Substitutions in a minibinder against an AsnC/Lrp ligand binding domain protein

Target sequence: MFYFLNLFLNIRNMHYVEIYSEIEDTRKGDVLSRVVNFDNVHLDRLDIFTFYDATDKCMLITKIKCAHLKTLNNTIHDLLKTQNLAEKILEI

Starting binder sequence: NRPIPISIKVTTGGKERNPELGFSEAEYAEMEKIISAEDEASLKELEKKLEDSGIKVQSIEFTMILNQ

Modelled complex:
Amino acid sequence: MFYFLNLFLNIRNMHYVEIYSEIEDTRKGDVLSRVVNFDNVHLDRLDIFTFYDATDKCMLITKIKCAHLKTLNNTIHDLLKTQNLAEKILEI
Amino acid sequence: NRPIPISIKVTTGGKERNPELGFSEAEYAEMEKIISAEDEASLKELEKKLEDSGIKVQSIEFTMILNQ
Repeated sequence: MFYFLNLFLNIRNMHYVEIYSEIEDTRKGDVLSRVVNFDNVHLDRLDIFTFYDATDKCMLITKIKCAHLKTLNNTIHDLLKTQNLAEKILEI
Repeated sequence: NRPIPISIKVTTGGKERNPELGFSEAEYAEMEKIISAEDEASLKELEKKLEDSGIKVQSIEFTMILNQ
């Protein structure tokens, strides 16, 4: 029954995520963005990019666009585990 | 140094009604409610996974785009 509901509604299946982490040390922030980007998964219908923006609030920003919510959830979980490990190594 | 607080903003894609199926406004509204509840449950499952992994998230903002 559940999967039939998606057939009934012409659902546009694009989900967007923005993840914000404030990192005051600009050198460490730049390095962290490169580490996270290197480890990011590359799958069909999944766009993911991490960058560090030091101009206003010193933010590490990850933007994700994915057609599948379950894949998106797994991607967020894996990315944040990588980021958490990298933060510990960088002593953030 | 302490873990950096993380904020997550999630925007779930738009949903459109298929007029060829001939359901009433009430039937379409109920279907949309059920799908929205499932999307919210999936995001709560993510929050629990992150918590179980010891990842502290400051906030998760959920936005669903309906009726385009």

The target was a transcription regulator AsnC/Lrp ligand binding domain-containing protein from Candidatus Altarchaeales, possibly just one domain of it. The first strand of the 68-residue binder paired with the backbone of target Met14, Tyr16, Glu18 and Tyr20. The binder's helix and the loop after it lay along a target helix presenting Leu69, Asn73, Ile76, His77 and Leu80, and further contacts reached the target's N-terminal segment.

All structures and binding changes described here were computed predictions, not measurements. Each variant was compared with the reference, the best design up to that point, which at first was the starting binder.

In round 1, R2F/K49G was predicted to be neutral, and the reference stayed. Binder position 2 made no lasting contact as arginine or phenylalanine. Binder Lys49 had hydrogen bonded to target Asn74 and rested against His77, whereas glycine only grazed that histidine, so the lysine's contacts appeared dispensable.

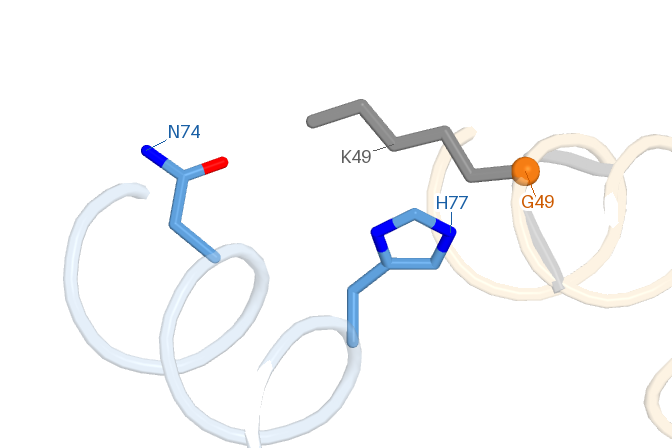
K49G beside target Asn74 and His77, with the old side chain in gray, the new in orange and target residues in blue. Dashes in these pictures mark polar contacts in a single prediction; the discussion ignores those that don't recur across predictions.

Round 2, D39N/L46I, scored level with the reference and was not kept. Binder Asn39 touched target Leu69 as the aspartate had. Binder Leu46 had lain against target Asn73 and Ile76, while isoleucine met Ile76 and His77, suggesting that another aliphatic side chain of the same size could serve.

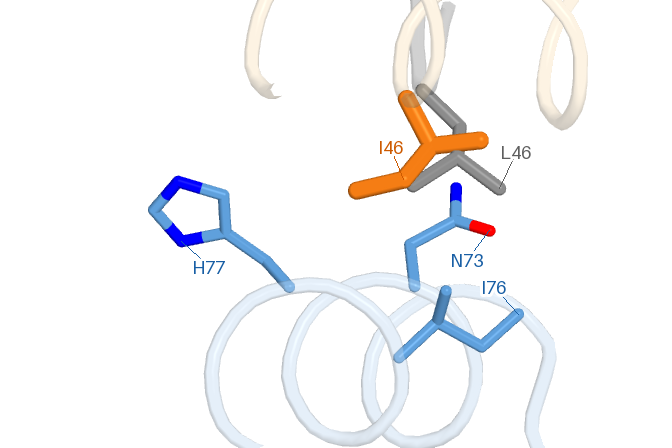
L46I with target Asn73, Ile76 and His77.

E38W/L46N, in round 3, was predicted to be strongly deleterious, and the binder could no longer be placed reliably. Binder Glu38 had made no persistent contact. Putting a polar amide where Leu46 had covered target Ile76 was thus the likelier cause, though the pair was not separated.

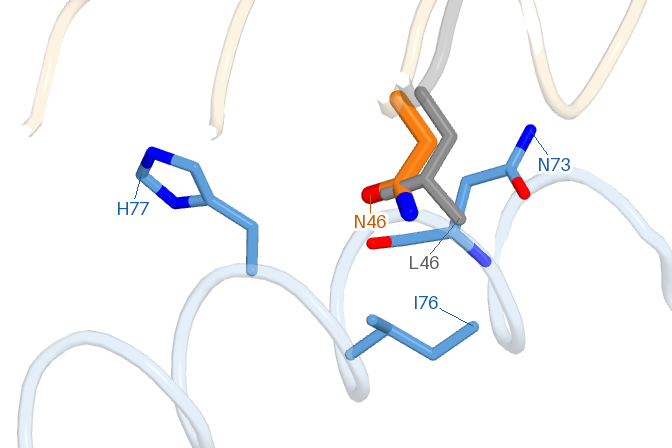
L46N with target Asn73, Ile76 and His77.

Round 4, T11F/G13E, was predicted to be beneficial and became the reference. Both binder positions kept their backbone hydrogen bonds. Phe11 added packing against target Tyr16 and Glu18, and Glu13 leaned on Tyr16 and hydrogen bonded to it, which glycine had no side chain to do. Binder Lys9 and Thr12 gained contacts with target Tyr20 and His15, while binder Glu16 lost its salt bridge to target Arg12. Fuller coverage of the target strand may have outweighed that loss, but neither substitution could be credited alone.

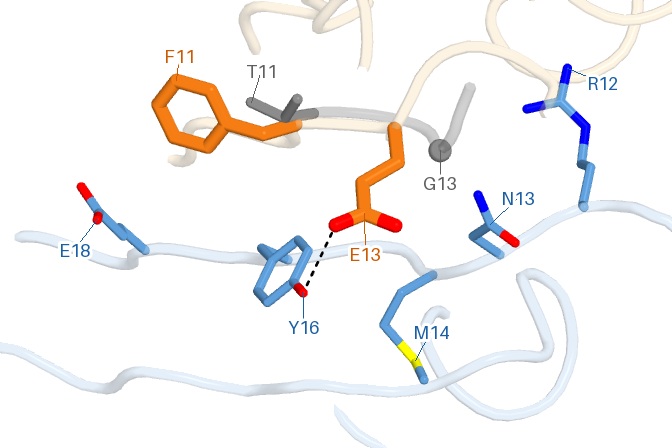
T11F/G13E with target Met14, Tyr16 and Glu18.

In round 5, I35W/L46D scored below the reference. Binder Ile35 had touched target Phe8, whereas tryptophan met Leu9 and hydrogen bonded to Asn6 on the target. Binder Asp46 formed a hydrogen bond with target Asn73 but gave up Ile76, plausibly a poor exchange for a nonpolar contact.

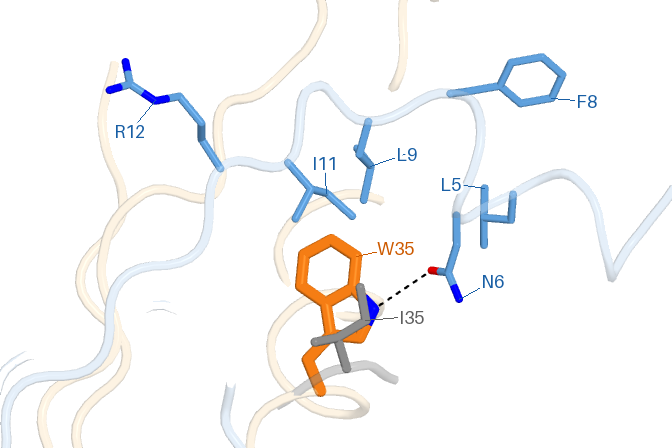
I35W with target Asn6, Phe8 and Leu9.

T12W/M31Y was predicted to be harmful in round 6. Binder Trp12 still lay against target His15 but lacked threonine's hydrogen bond to it. Binder Tyr31 spread across target Leu5, Phe8 and Leu9, where methionine had met only Phe8. Either the missing bond or the added bulk could have been responsible.

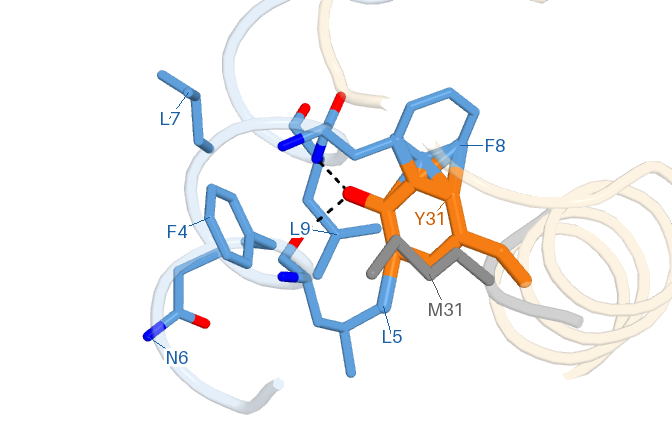
M31Y with target Leu5, Phe8 and Leu9.

Round 7, I8H/D39W, scored far below the reference and gave no trustworthy model of the complex. Binder Ile8 had sat against target Ile19, and binder Asp39 against target Leu69. A polar ring at the first contact or a very large one at the second might have disrupted the fit.

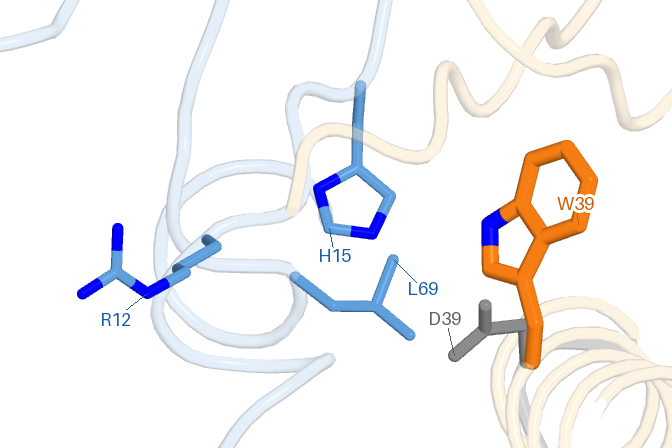
D39W with target Arg12, His15 and Leu69.

In round 8, I8L/L43I was predicted to be deleterious. Binder Leu8 retained the contact with target Ile19, but binder Ile43 only brushed target Leu69 and Asn73, where leucine had packed against Leu69. Beta-branched residues generally suit strands and leucine suits helices, so both substitutions may also have worked against the local structure.

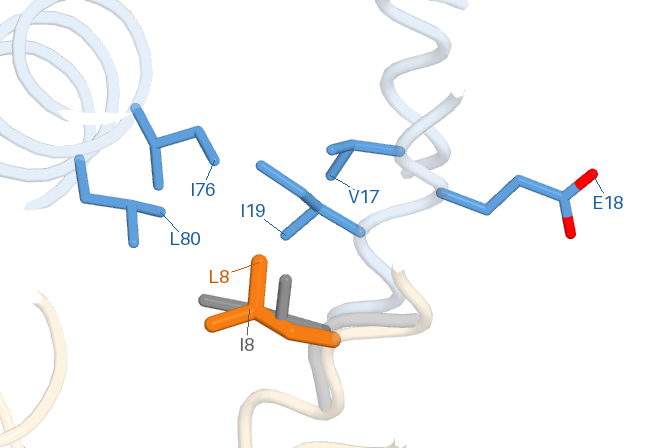
I8L with target Val17, Ile19, Ile76 and Leu80.

K49I/I55V, in round 9, was predicted to be very harmful, leaving the binder's placement uncertain. Binder Lys49 had rested on target His77, and binder Ile55 on target Leu80 and Lys81. With no dependable new contacts to inspect, the size of the drop went unexplained.

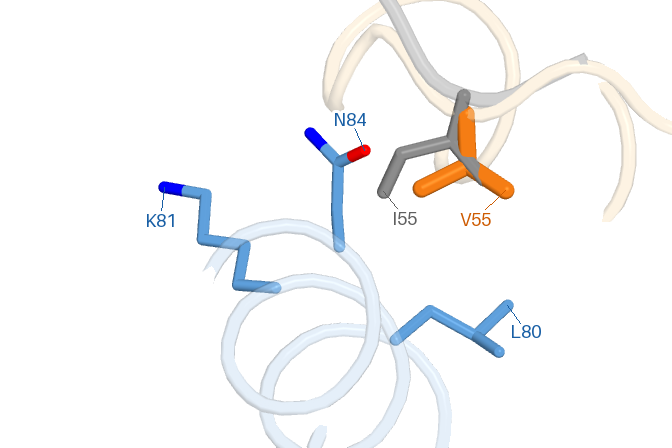
I55V with target Leu80, Lys81 and Asn84.

Round 10 tested I8Y alone, which scored far below the reference and yielded no reliable binding mode. The contact between binder Ile8 and target Ile19 probably left little room for a large ring with a polar tip. By analogy, histidine here could have been enough to cause the drop in round 7.

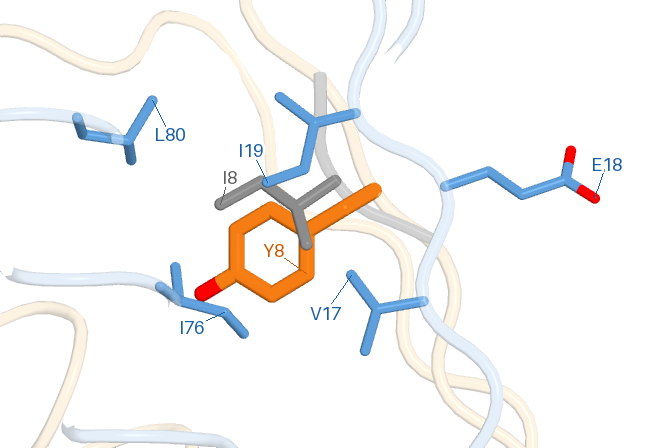
I8Y with target Val17, Ile19, Ile76 and Leu80.

In round 11, F11T/K15P scored far above the reference and replaced it, leaving G13E/K15P as the differences from the start. Restored binder Thr11 kept the backbone bond to target Tyr16 without the ring's packing. Binder Lys15 had touched target Ile11, while proline only skimmed target Asn13. Elsewhere, binder Glu13 and Leu46 gained packing against target Met14 and His77, respectively. These contacts hardly explained so large a gain. Proline may have stiffened the loop after the strand, but its effect was not isolated.

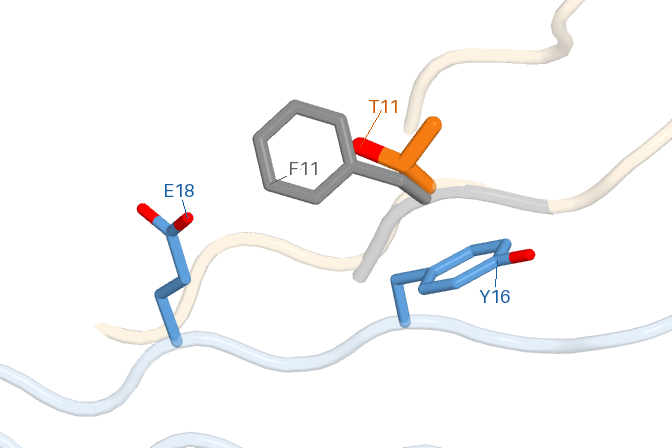
F11T with target Tyr16 and Glu18.

V10K/I55V was predicted to be strongly deleterious in round 12. Binder Lys10 kept valine's contact with target Val17 and added a hydrogen bond to His15, but brought a charge beside a nonpolar surface, a likely cost. Binder Val55 no longer reached target Lys81, and the packing of binder Glu13 on target Met14 and binder Asp39 on target Leu69 disappeared.

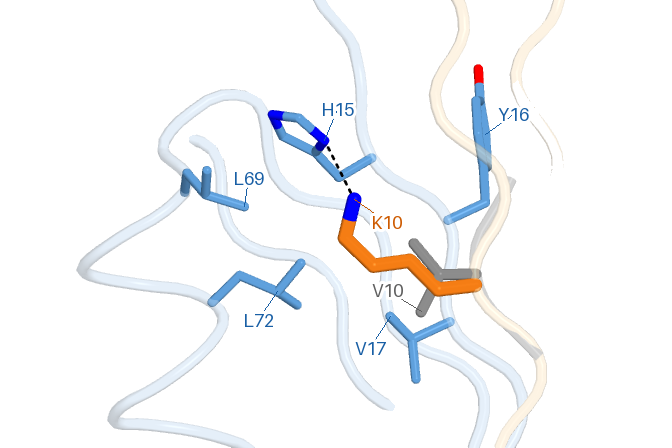
V10K with target His15, Val17 and Leu69.

Round 13, E27K, was predicted to be harmless and was not carried forward. Binder Glu27 had lain against target Phe2, and lysine made only glancing contact with target Leu5. Tolerance of a charge reversal suggested that this position contributed little.

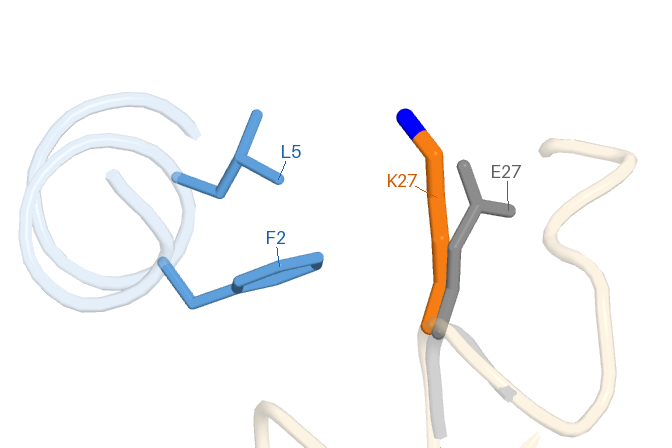
E27K with target Phe2 and Leu5.

In round 14, E30W/L50F scored far below the reference. Binder position 30 moved from target Leu5 to Tyr3, and position 50 from target His77 and Leu80 to Ile76 and Leu80. New contacts appeared around target Ile11 and Asn13, but binder Ser42 lost its hydrogen bond to target Asn73, and the binder strand lost packing against target Met14 and Tyr20. Such scattered changes suggested that one or both larger rings had shifted the binder.

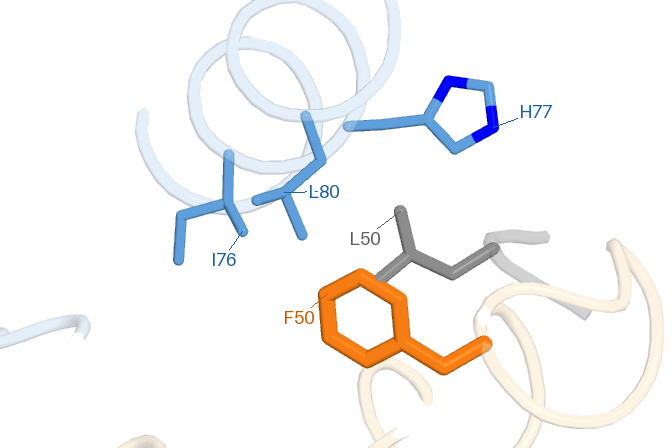
L50F with target Ile76, His77 and Leu80.

I55V alone, in round 15, was predicted to be neutral, and the reference kept isoleucine. The shorter side chain held on to target Leu80 and Asn84 while losing Lys81. This pointed to V10K as the main liability in round 12 and, less firmly because the reference had changed, to K49I in round 9.

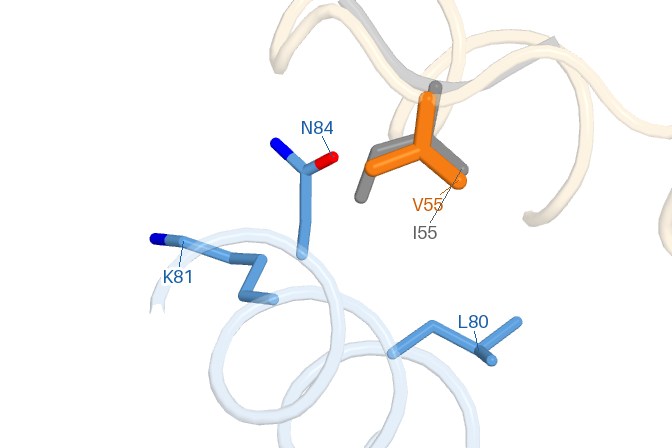
I55V with target Leu80, Lys81 and Asn84.

Round 16, D39V, was predicted to be helpful and became the reference. Both residues touched target Leu69, but valine offered it a nonpolar surface and presumably avoided the cost of stripping water from a carboxylate. Binder Pro5 also gained a backbone hydrogen bond with target Glu22, and binder Lys49 a hydrogen bond to target Asn73.

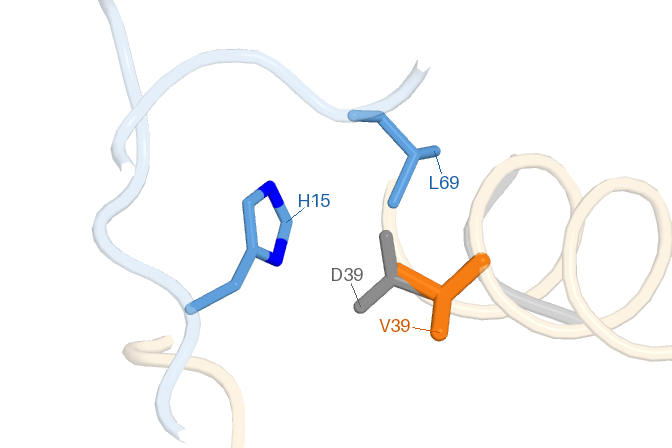
D39V with target His15 and Leu69.

In round 17, I6S/K9R scored about the same as the reference and was not kept. Binder Ile6 had only loosely approached target residues including Ile19, Ser21 and Leu80, and serine hydrogen bonded to Ser21. Binder Arg9 preserved the backbone bond to target Glu18. Binder Ile4 lost packing against target Ser21, Ile23 and Glu87, with no evident net cost.

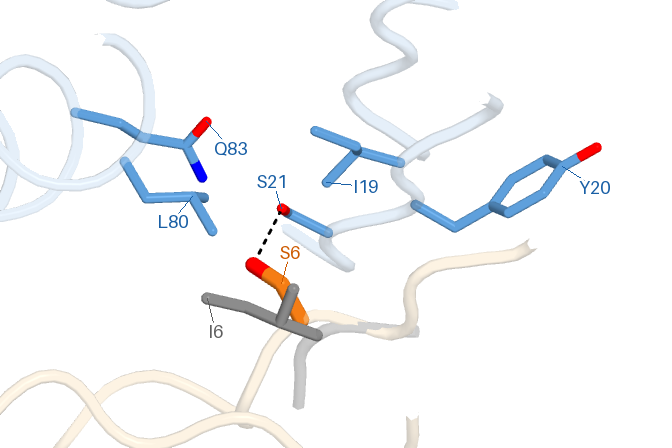
I6S with target Ile19, Ser21 and Leu80.

The best design overall was that of round 16, carrying G13E/K15P/D39V. It scored far above the starting binder, and its interface was predicted with confidence.

Final binder sequence: NRPIPISIKVTTEGPERNPELGFSEAEYAEMEKIISAEVEASLKELEKKLEDSGIKVQSIEFTMILNQ

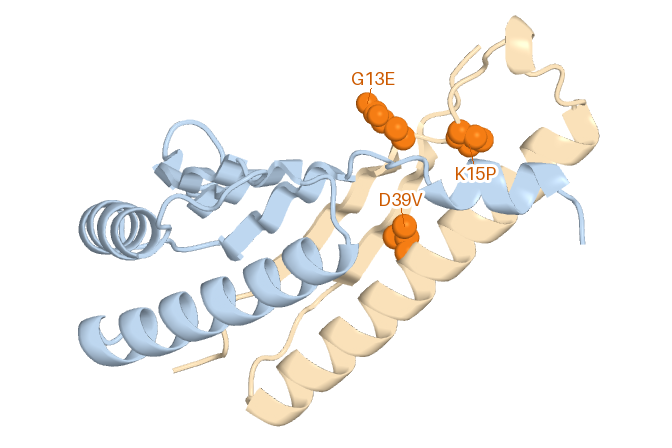
The whole final complex, with the target in pale blue, the binder in pale orange and the side chains that differ from the start as orange spheres.

Taken together, the predictions favored a binder strand paired with the target backbone from Met14 to Glu22, with compact, beta-branched hydrophobic residues at binder positions 8 and 10 against target Ile19 and Val17. At the strand's end they favored the combination of binder Thr11, Thr12 bonded to target His15, Glu13 bonded to target Tyr16, and Pro15 in the loop. Along the binder helix, the preferred pattern was valine at 39 against target Leu69, Ser42 bonded to target Asn73, and medium aliphatic side chains at 46 and 50 over target Ile76, His77 and Leu80, followed by isoleucine or valine at loop position 55.

Binder positions 2, 6, 9 and 27 tolerated the substitutions tried, and position 49 accepted glycine but probably not isoleucine. The predictions most clearly disfavored tyrosine at 8. On the weaker evidence of paired substitutions, they also argued against a charge at 10, polar residues at 46, and larger aromatic side chains at 12, 30, 31, 35 and 50.